Q: The target is a BC1872 family protein from Paenibacillus: MTREEILKLEGRLLDAAVAKHVMGWTDFTPIDPDYDFTVRANGRNSNYATSPDGKRTWFPVYHREISSAWEVLNKLIQLGMEINVGFYEKWDCAIDYRGTQYDEQAETAPEAICKASLLAVLGI

The starting binder is a nanobody, numbered sequentially along its chain: QVQLVESGGGLVQPGGSLRLSCAASRSTRIILWWGWYRQAPGKERESVASHLIVDMKMYADSVKGRFTISRDNAKNTVYLQMNSLKPEDTAVYYCTTLLAGSRGSSWGQGTQVTVSS

Computed backbone of the complex, before any changes:
């Protein structure tokens, strides 16, 4: 798994990766990448997992909803990471962890946060 | 675009096993995601298992513990190992992929799995 591969993730695939690798969700149902969360919730058996609290529910839309991306930031802080989120032509999330810097830019802040958090947690 | 060829379907008794394979043609784009779907007569197509490039394997609740998805990057191939098969697993099984940068999934032609005594 490479940095390039992570940076190509988008949509619910990006959310699933963040849910598993950053936020500690387990036991995922299959992801359907062609539809957003709202359409799939209405009678489709997808985008469910077990939350860190043991609840079986839909994992958050981390890549789009800022309140969900905020949860990611709080998790990184708990892990001892130093974080800077800013806007310089694009949104930027810079993470310093154990002497290594992980930076990523995106068109939105939630996307930048999600991608940078994956790089930092996976050490790549 | 990528072409997908499924194989490994067939007739099997309840409690038996089958292994489905899906080979993808080469592409300059990264395959981010593989999916197995199935459709039984008179039912909507449903997701069975998927494999995300970040080494996440995901299963429908109805197949957990019985089905295993895996991939071989060197052969550009994904597999679905189906154990403890039940009559309810009878369906056409479809392989699908999402390439990086693509607007939608690519789909194979399907392979029939029939579980019957």
């Amino acid at each position: 798994m490479t940095r390039e591969e992570i940076l190509k993730l988008e949509g619910r695939l990006l959310d699933a990766a963040v849910a598993k690798h950053v936020m500690g969700w387990t036991d995922f149902t299959p992801i359907d990448p062609d539809y957003d969360f709202t359409v799939r919730a209405n009678g489709r058996n997808s985008n469910y997992a077990t939350s860190p609290d043991g609840k079986r529910t839909w994992f958050p839309v981390y890549h789009r909803e800022i309140s969900s991306a905020w949860e990611v930031l709080n998790k990184l802080i708990q892990l001892g990471m130093e974080i800077n989120v800013g806007f310089y032509e694009k949104w930027d999330c810079a993470i310093d962890y154990r002497g290594t810097q992980y930076d990523e830019q995106a068109e939105t802040a939630p996307e930048a946060i999600c991608k940078a958090s994956l790089l930092a947690v996976l050490g790549i | 675009q990528v072409q997908l060829v499924e194989s490994g379907g067939g007739l099997v008794q309840p409690g038996g096993s089958l292994r489905l394979s899906c080979a993808a043609s080469r592409s300059t784009r990264i395959i981010l995601w593989w999916g197995w779907y199935r459709q039984a007569p008179g039912k909507e197509r449903e997701s069975v298992a998927s494999h995300l490039i970040v080494d996440m394997k995901m299963y429908a609740d109805s197949v957990k513990g019985r089905f295993t998805i895996s991939r071989d990057n060197a052969k550009n191939t994904v597999y679905l190992q189906m154990n403890s098969l039940k009559p309810e697993d009878t369906a056409v099984y479809y392989c699908t992929t999402l390439l990086a940068g693509s607007r939608g999934s690519s789909w194979g032609q399907g392979t029939q799995v029939t579980v019957s005594s």

A: All structures and binding effects here are computed predictions, not laboratory measurements.

Q: Classify the effect of the binder mutations Leu32Val + Ile53Ala on affinity: enhancing, neutral, or detrimental?

A: Neutral, as predicted. Val32 in CDR1 still rests against target Lys8, and Ala53 in CDR2 against target Glu5, so shorter side chains seem sufficient for these contacts. The starting design remains the template.

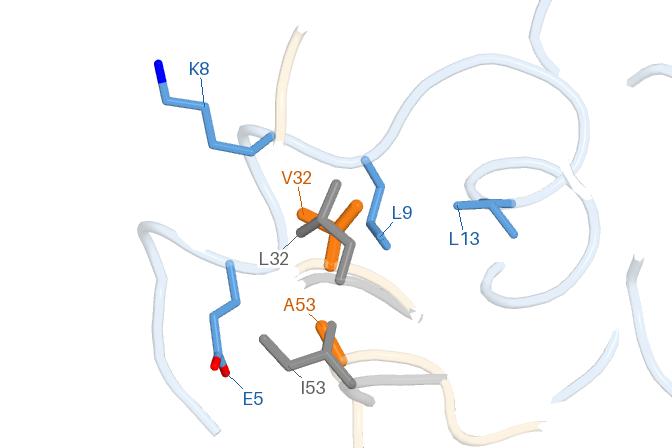
Leu32Val + Ile53Ala near target Glu5 and Lys8, with old side chains gray, new ones orange and target residues blue. Dashes in these pictures mark polar contacts in a single prediction; the text goes by what most predictions agree on, which may be fewer bonds.

Q: If Ser50Tyr + Val54Ala + Ser105Ile were made, would the binder be stronger or weaker?

A: Far weaker in the prediction, with no reliable pose. In the template, CDR2's Ser50 hydrogen-bonds to target Ile31's backbone, Val54 touches target Met1 and His21, and CDR3's Ser105 bonds to target Asp34. Any of the mutations could be responsible.

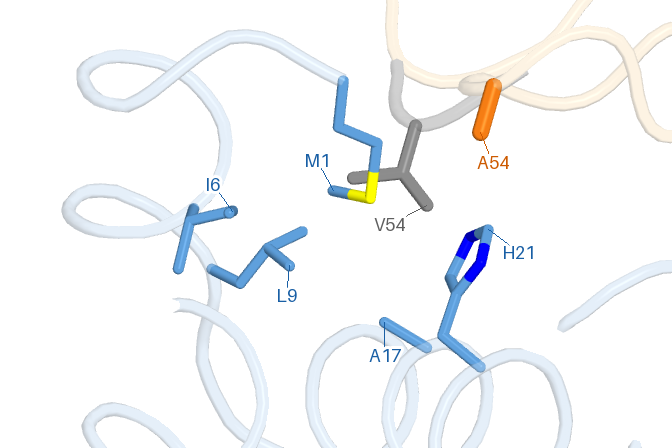
Val54Ala near target Met1 and His21.

Q: Before I order Leu52Phe + Ala100Leu + Gly104Asp, does it hurt binding?

A: Yes, predicted binding suffers badly. Phe52 reaches beyond target Leu13 to Ala16 and Ile31, but contacts with target Glu4 and Phe28 disappear elsewhere. Leu100 stays against target Lys8. Asp104 finds no steady partner and may be repelled by target Asp34.

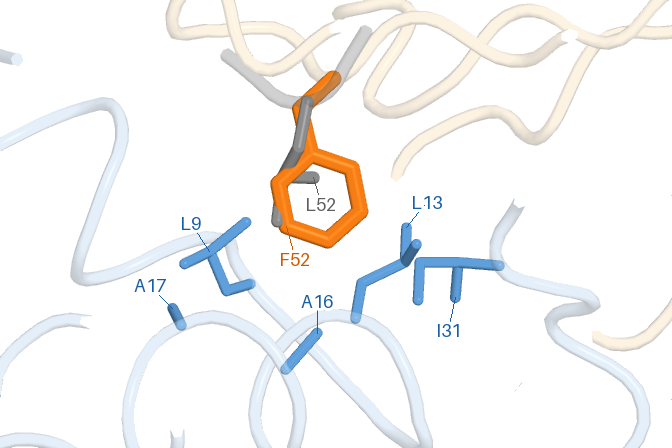
Leu52Phe near target Leu13, Ala16 and Ile31.

Q: Is Tyr59Ile + Arg103His enhancing, neutral, or detrimental?

A: Neutral in the model, so the template stays. Binder position 59 bonds to target Phe28 backbone to backbone, which isoleucine also manages. Arg103 only grazes target Asp34, so histidine has little to lose.

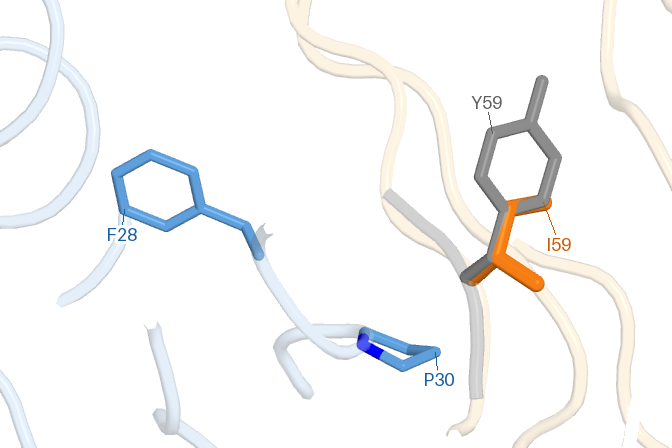
Tyr59Ile near target Phe28 and Pro30.

Q: Would Leu52Trp + Met58His give a stronger or weaker binder?

A: Much weaker, by prediction. Met58 lies along target Phe28 through Ile31, whereas the more polar histidine keeps only Phe28 and Thr29. Trp52 adds contacts, but binder Leu32 and Ala100 leave target Lys8, perhaps because the large ring changes the fit.

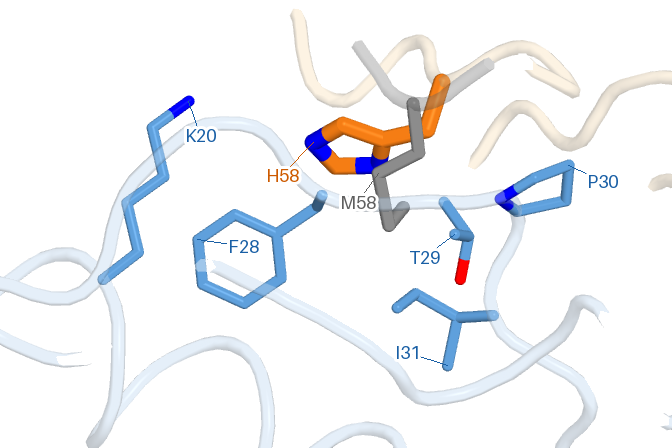
Met58His near target Phe28, Thr29, Pro30 and Ile31.

Q: Before Ser50Phe + Val54Asp + Ala100Glu goes on the order sheet, does it hurt binding?

A: Yes, modelled binding drops sharply, although Asp54 hydrogen-bonds to target His21 and Glu100 forms a salt bridge with target Lys8. Binder positions 50 and 33 both lose their bonds to target Ile31's backbone, and framework Tyr37 loses target Asp32.

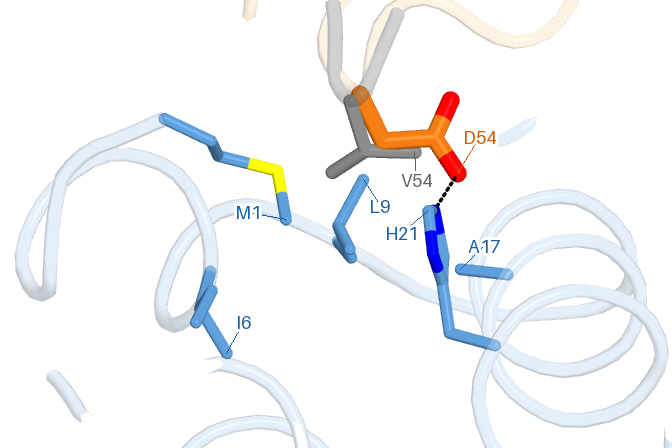
Val54Asp near target Met1 and His21.

Q: How would you classify Ser50Tyr + Tyr59Val?

A: Strongly detrimental to predicted affinity. Val59 keeps its backbone bond, but both bonds to target Ile31 vanish again. A ring at position 50 probably crowds a spot where serine lets the target loop come close.

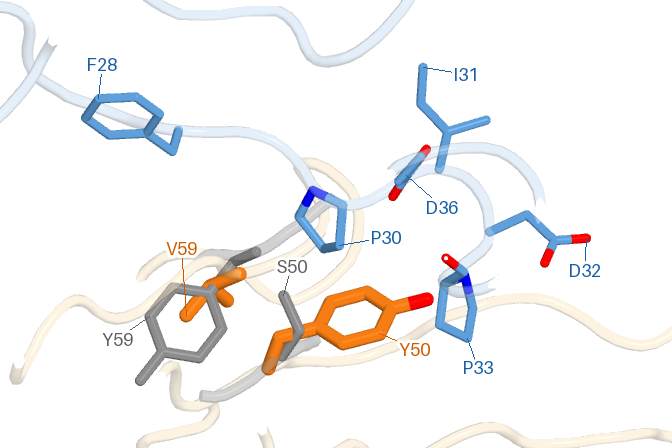
Ser50Tyr + Tyr59Val near target Phe28, Pro30, Ile31 and Pro33.

Q: With Leu32Arg + Leu98Phe, is the mutant stronger or weaker?

A: It is predicted to be far weaker. The template's Leu32 touches target Lys8, and its Leu98 in CDR3 touches target Pro33. Arginine beside lysine could be repulsive, but there is no dependable pose to explain the result.

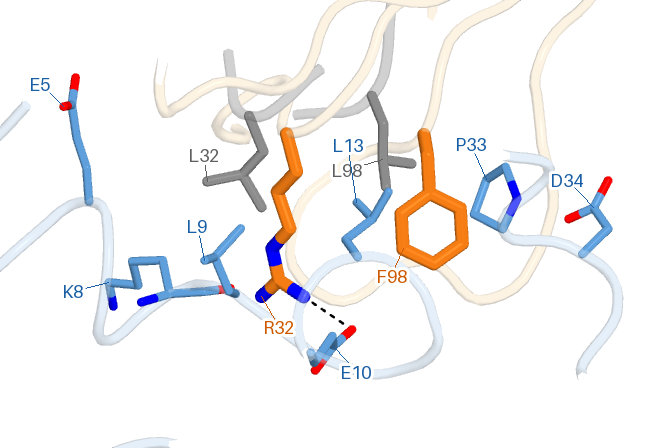
Leu32Arg + Leu98Phe near target Lys8 and Pro33.

Q: Before I order Ile30Gln + Val54Pro, does it hurt binding?

A: No, it is predicted to help. CDR1 position 30 trades packing against target Glu4 and Glu5 for a hydrogen bond to Lys8, and an amide plausibly suits that charged helix. Pro54 keeps target Met1 but gives up His21. Neither mutation is isolated, and both enter the template.

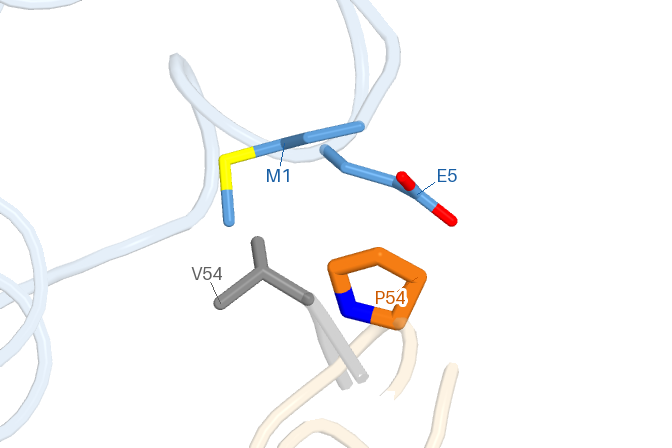
Val54Pro near target Met1 and Glu5, with the old binder laid onto the new pose.

Q: Classify Ser50Tyr + Gly104Arg on this template.

A: Severely detrimental in the model, with no trustworthy pose. Gly104 only brushes target Asp34, while Ser50 fits against target Pro30 and bonds to Ile31, so the tyrosine is the likelier cause.

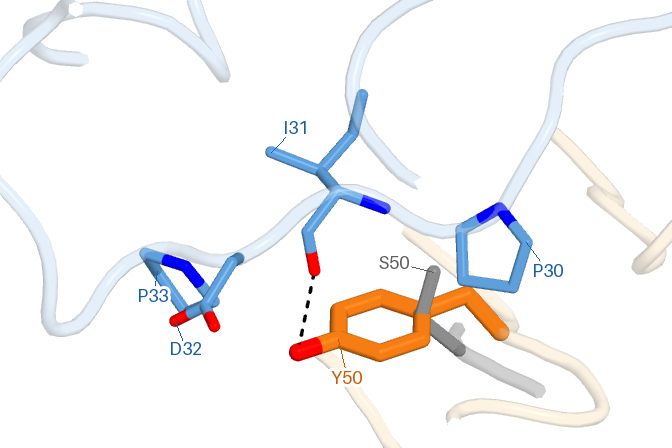
Ser50Tyr near target Pro30, Ile31, Asp32 and Pro33.

Q: Would you call Leu32Gly + Tyr59Arg + Leu98Lys stronger or weaker?

A: Weaker, as computed. Glycine removes the side chain that touches target Lys8 and Leu13, and Arg59 stays peripheral. Lys98 gains a salt bridge to target Asp34 but also leaves Leu13, suggesting that the charge pair cannot replace the lost hydrophobic packing.

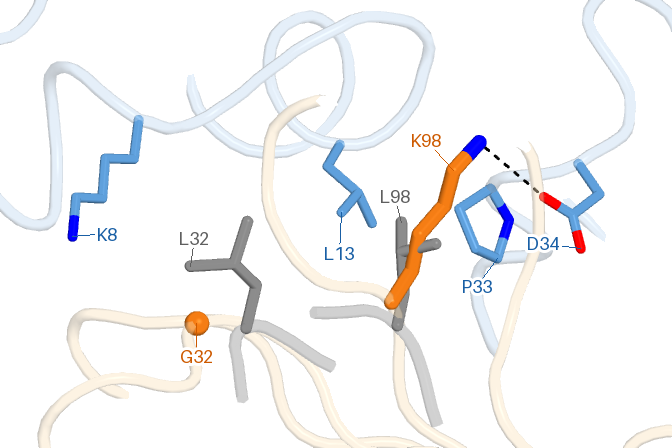
Leu98Lys + Leu32Gly near target Lys8, Leu13, Pro33 and Asp34.

Q: If I order Trp33Phe + Leu52Val + Ser105Asn, does binding suffer?

A: Yes, it is expected to. Phe33 preserves the packing but lacks the ring NH that tryptophan can offer target Ile31's backbone. Val52 no longer reaches that residue either, and Asn105 drops the bond to target Asp34.

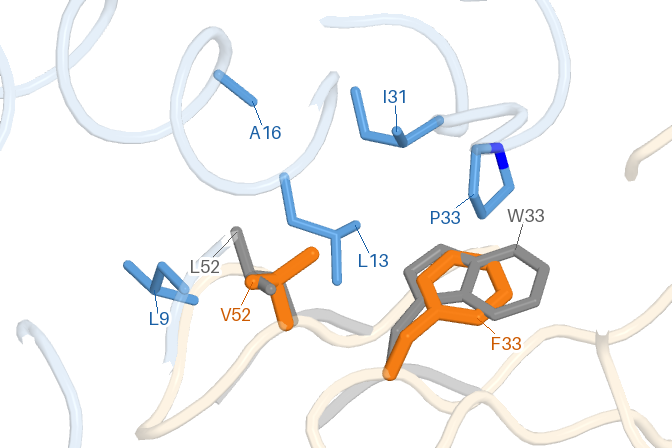
Trp33Phe + Leu52Val near target Leu13, Ile31 and Pro33.

Q: Is Ile53Ala + Leu98Tyr enhancing, neutral, or detrimental?

A: Enhancing, by prediction, and both mutations join the template. Tyr98 keeps target Pro33 and adds packing and a hydrogen bond to target Glu10, a good partner for a hydroxyl. Ala53 moves from target Glu5 and Leu9 to Met1. Either change may contribute.

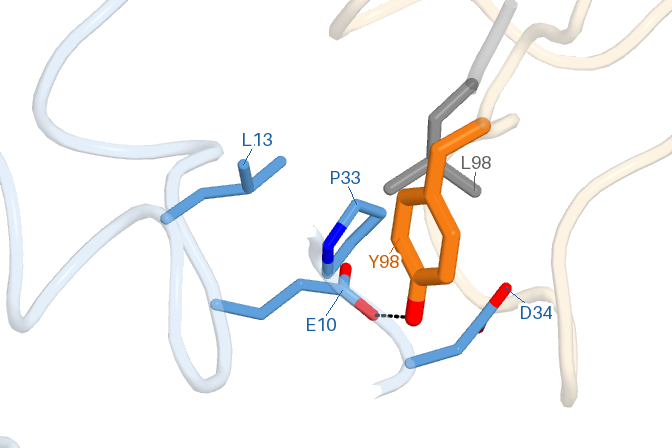
Leu98Tyr near target Glu10, Leu13 and Pro33.

Q: If Met56Ala + Gly101Lys + Ser102Arg were made, would the result be stronger or weaker?

A: Far weaker in the model, and the pose shifts. Met56 spans target Ala16, Ala17 and Lys20, while alanine touches only Lys20. Lys101 and Arg102 form salt bridges with target Asp34 and Glu10, but Gly101's backbone bond to target Glu10 goes, as does Gln30's bond to target Lys8.

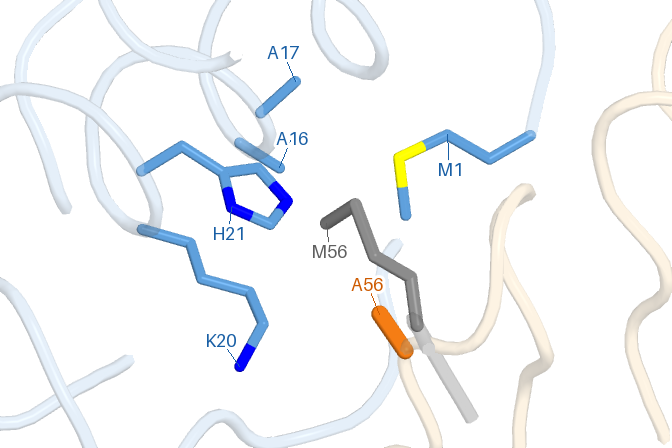
Met56Ala near target Ala16, Ala17 and Lys20.

Q: Before I order Leu52Trp + Tyr98His, does it hurt binding?

A: Yes, predicted binding falls. His98 retains target Pro33 but loses Glu10, probably for lack of reach. Trp52 exchanges target Leu9 for Ala16 and Ile31, while binder Met56 loses target Ala16 and binder Leu32 loses target Lys8.

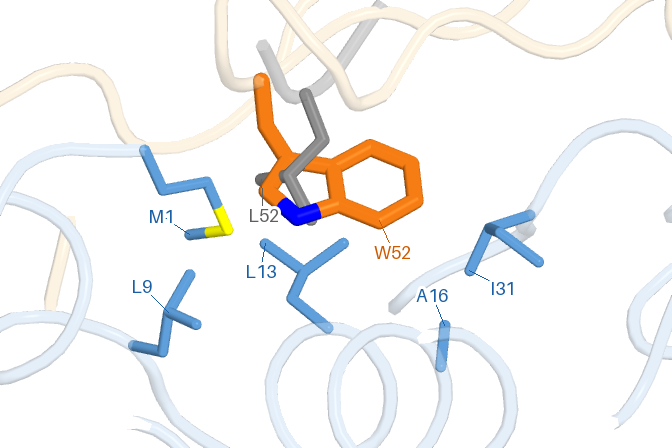
Leu52Trp near target Leu9, Leu13, Ala16 and Ile31.

Q: Classify the effect of Thr28Ser + Met58Phe + Gly104Arg.

A: Enhancing in the prediction, so all three are kept. Phe58 gives up target Pro30 but retains Phe28 and Ile31, hydrophobic partners that may suit a ring. Binder Ser28 makes no steady contact, and Arg104 only skims target Asp34. Framework Glu44 also gains a bond to target Ala41's backbone, so the source of the gain is uncertain.

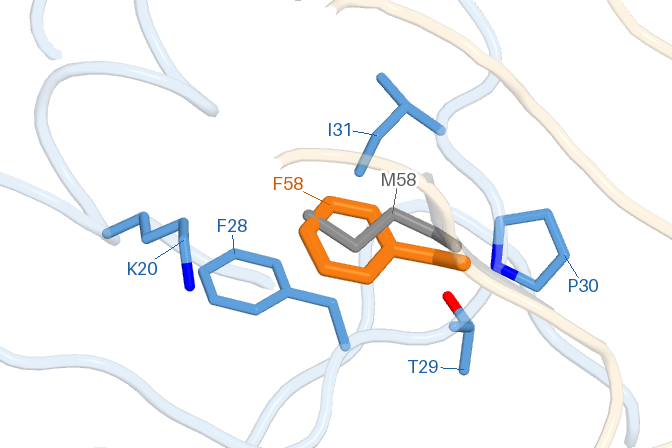
Met58Phe near target Phe28, Pro30 and Ile31.

Q: Which design is best overall?

A: That mutant, which is predicted to bind far better than the start. It carries Thr28Ser + Ile30Gln + Ile53Ala + Val54Pro + Met58Phe + Leu98Tyr + Gly104Arg: QVQLVESGGGLVQPGGSLRLSCAASRSSRQILWWGWYRQAPGKERESVASHLAPDMKFYADSVKGRFTISRDNAKNTVYLQMNSLKPEDTAVYYCTTYLAGSRRSSWGQGTQVTVSS

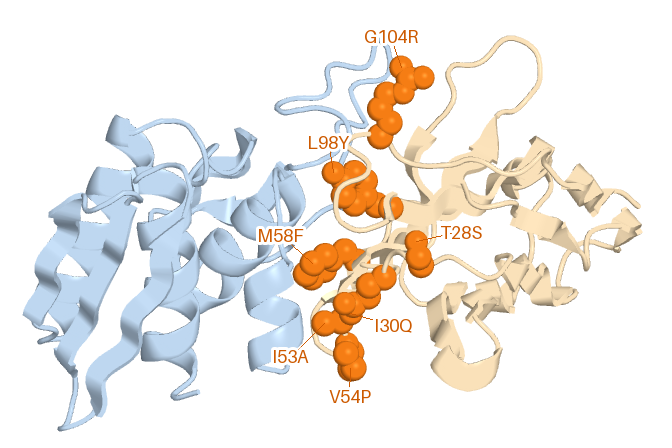
The final complex, with the target pale blue, the binder pale orange and side chains that differ from the start as orange spheres.

Q: What does this target want from a binder?

A: The predictions favor a close fit to the target loop from Pro30 to Asp34, with hydrogen bonds from the binder's small Ser50, Trp33, Tyr37 and Ser105. They favor hydrophobic binder side chains at 32, 52, 56 and 58, covering target Leu13, Ala16, Phe28 and Ile31. Uncharged hydrogen-bonding groups on binder Gln30 and Tyr98 appear to suit target Lys8 and Glu10.

The mutations come in groups, so individual roles are inferred. Still, the predictions argue against aromatic rings at binder positions 50 and 52, against stripping the side chain from 32 or 56, and against adding salt bridges at the expense of existing packing and backbone hydrogen bonds.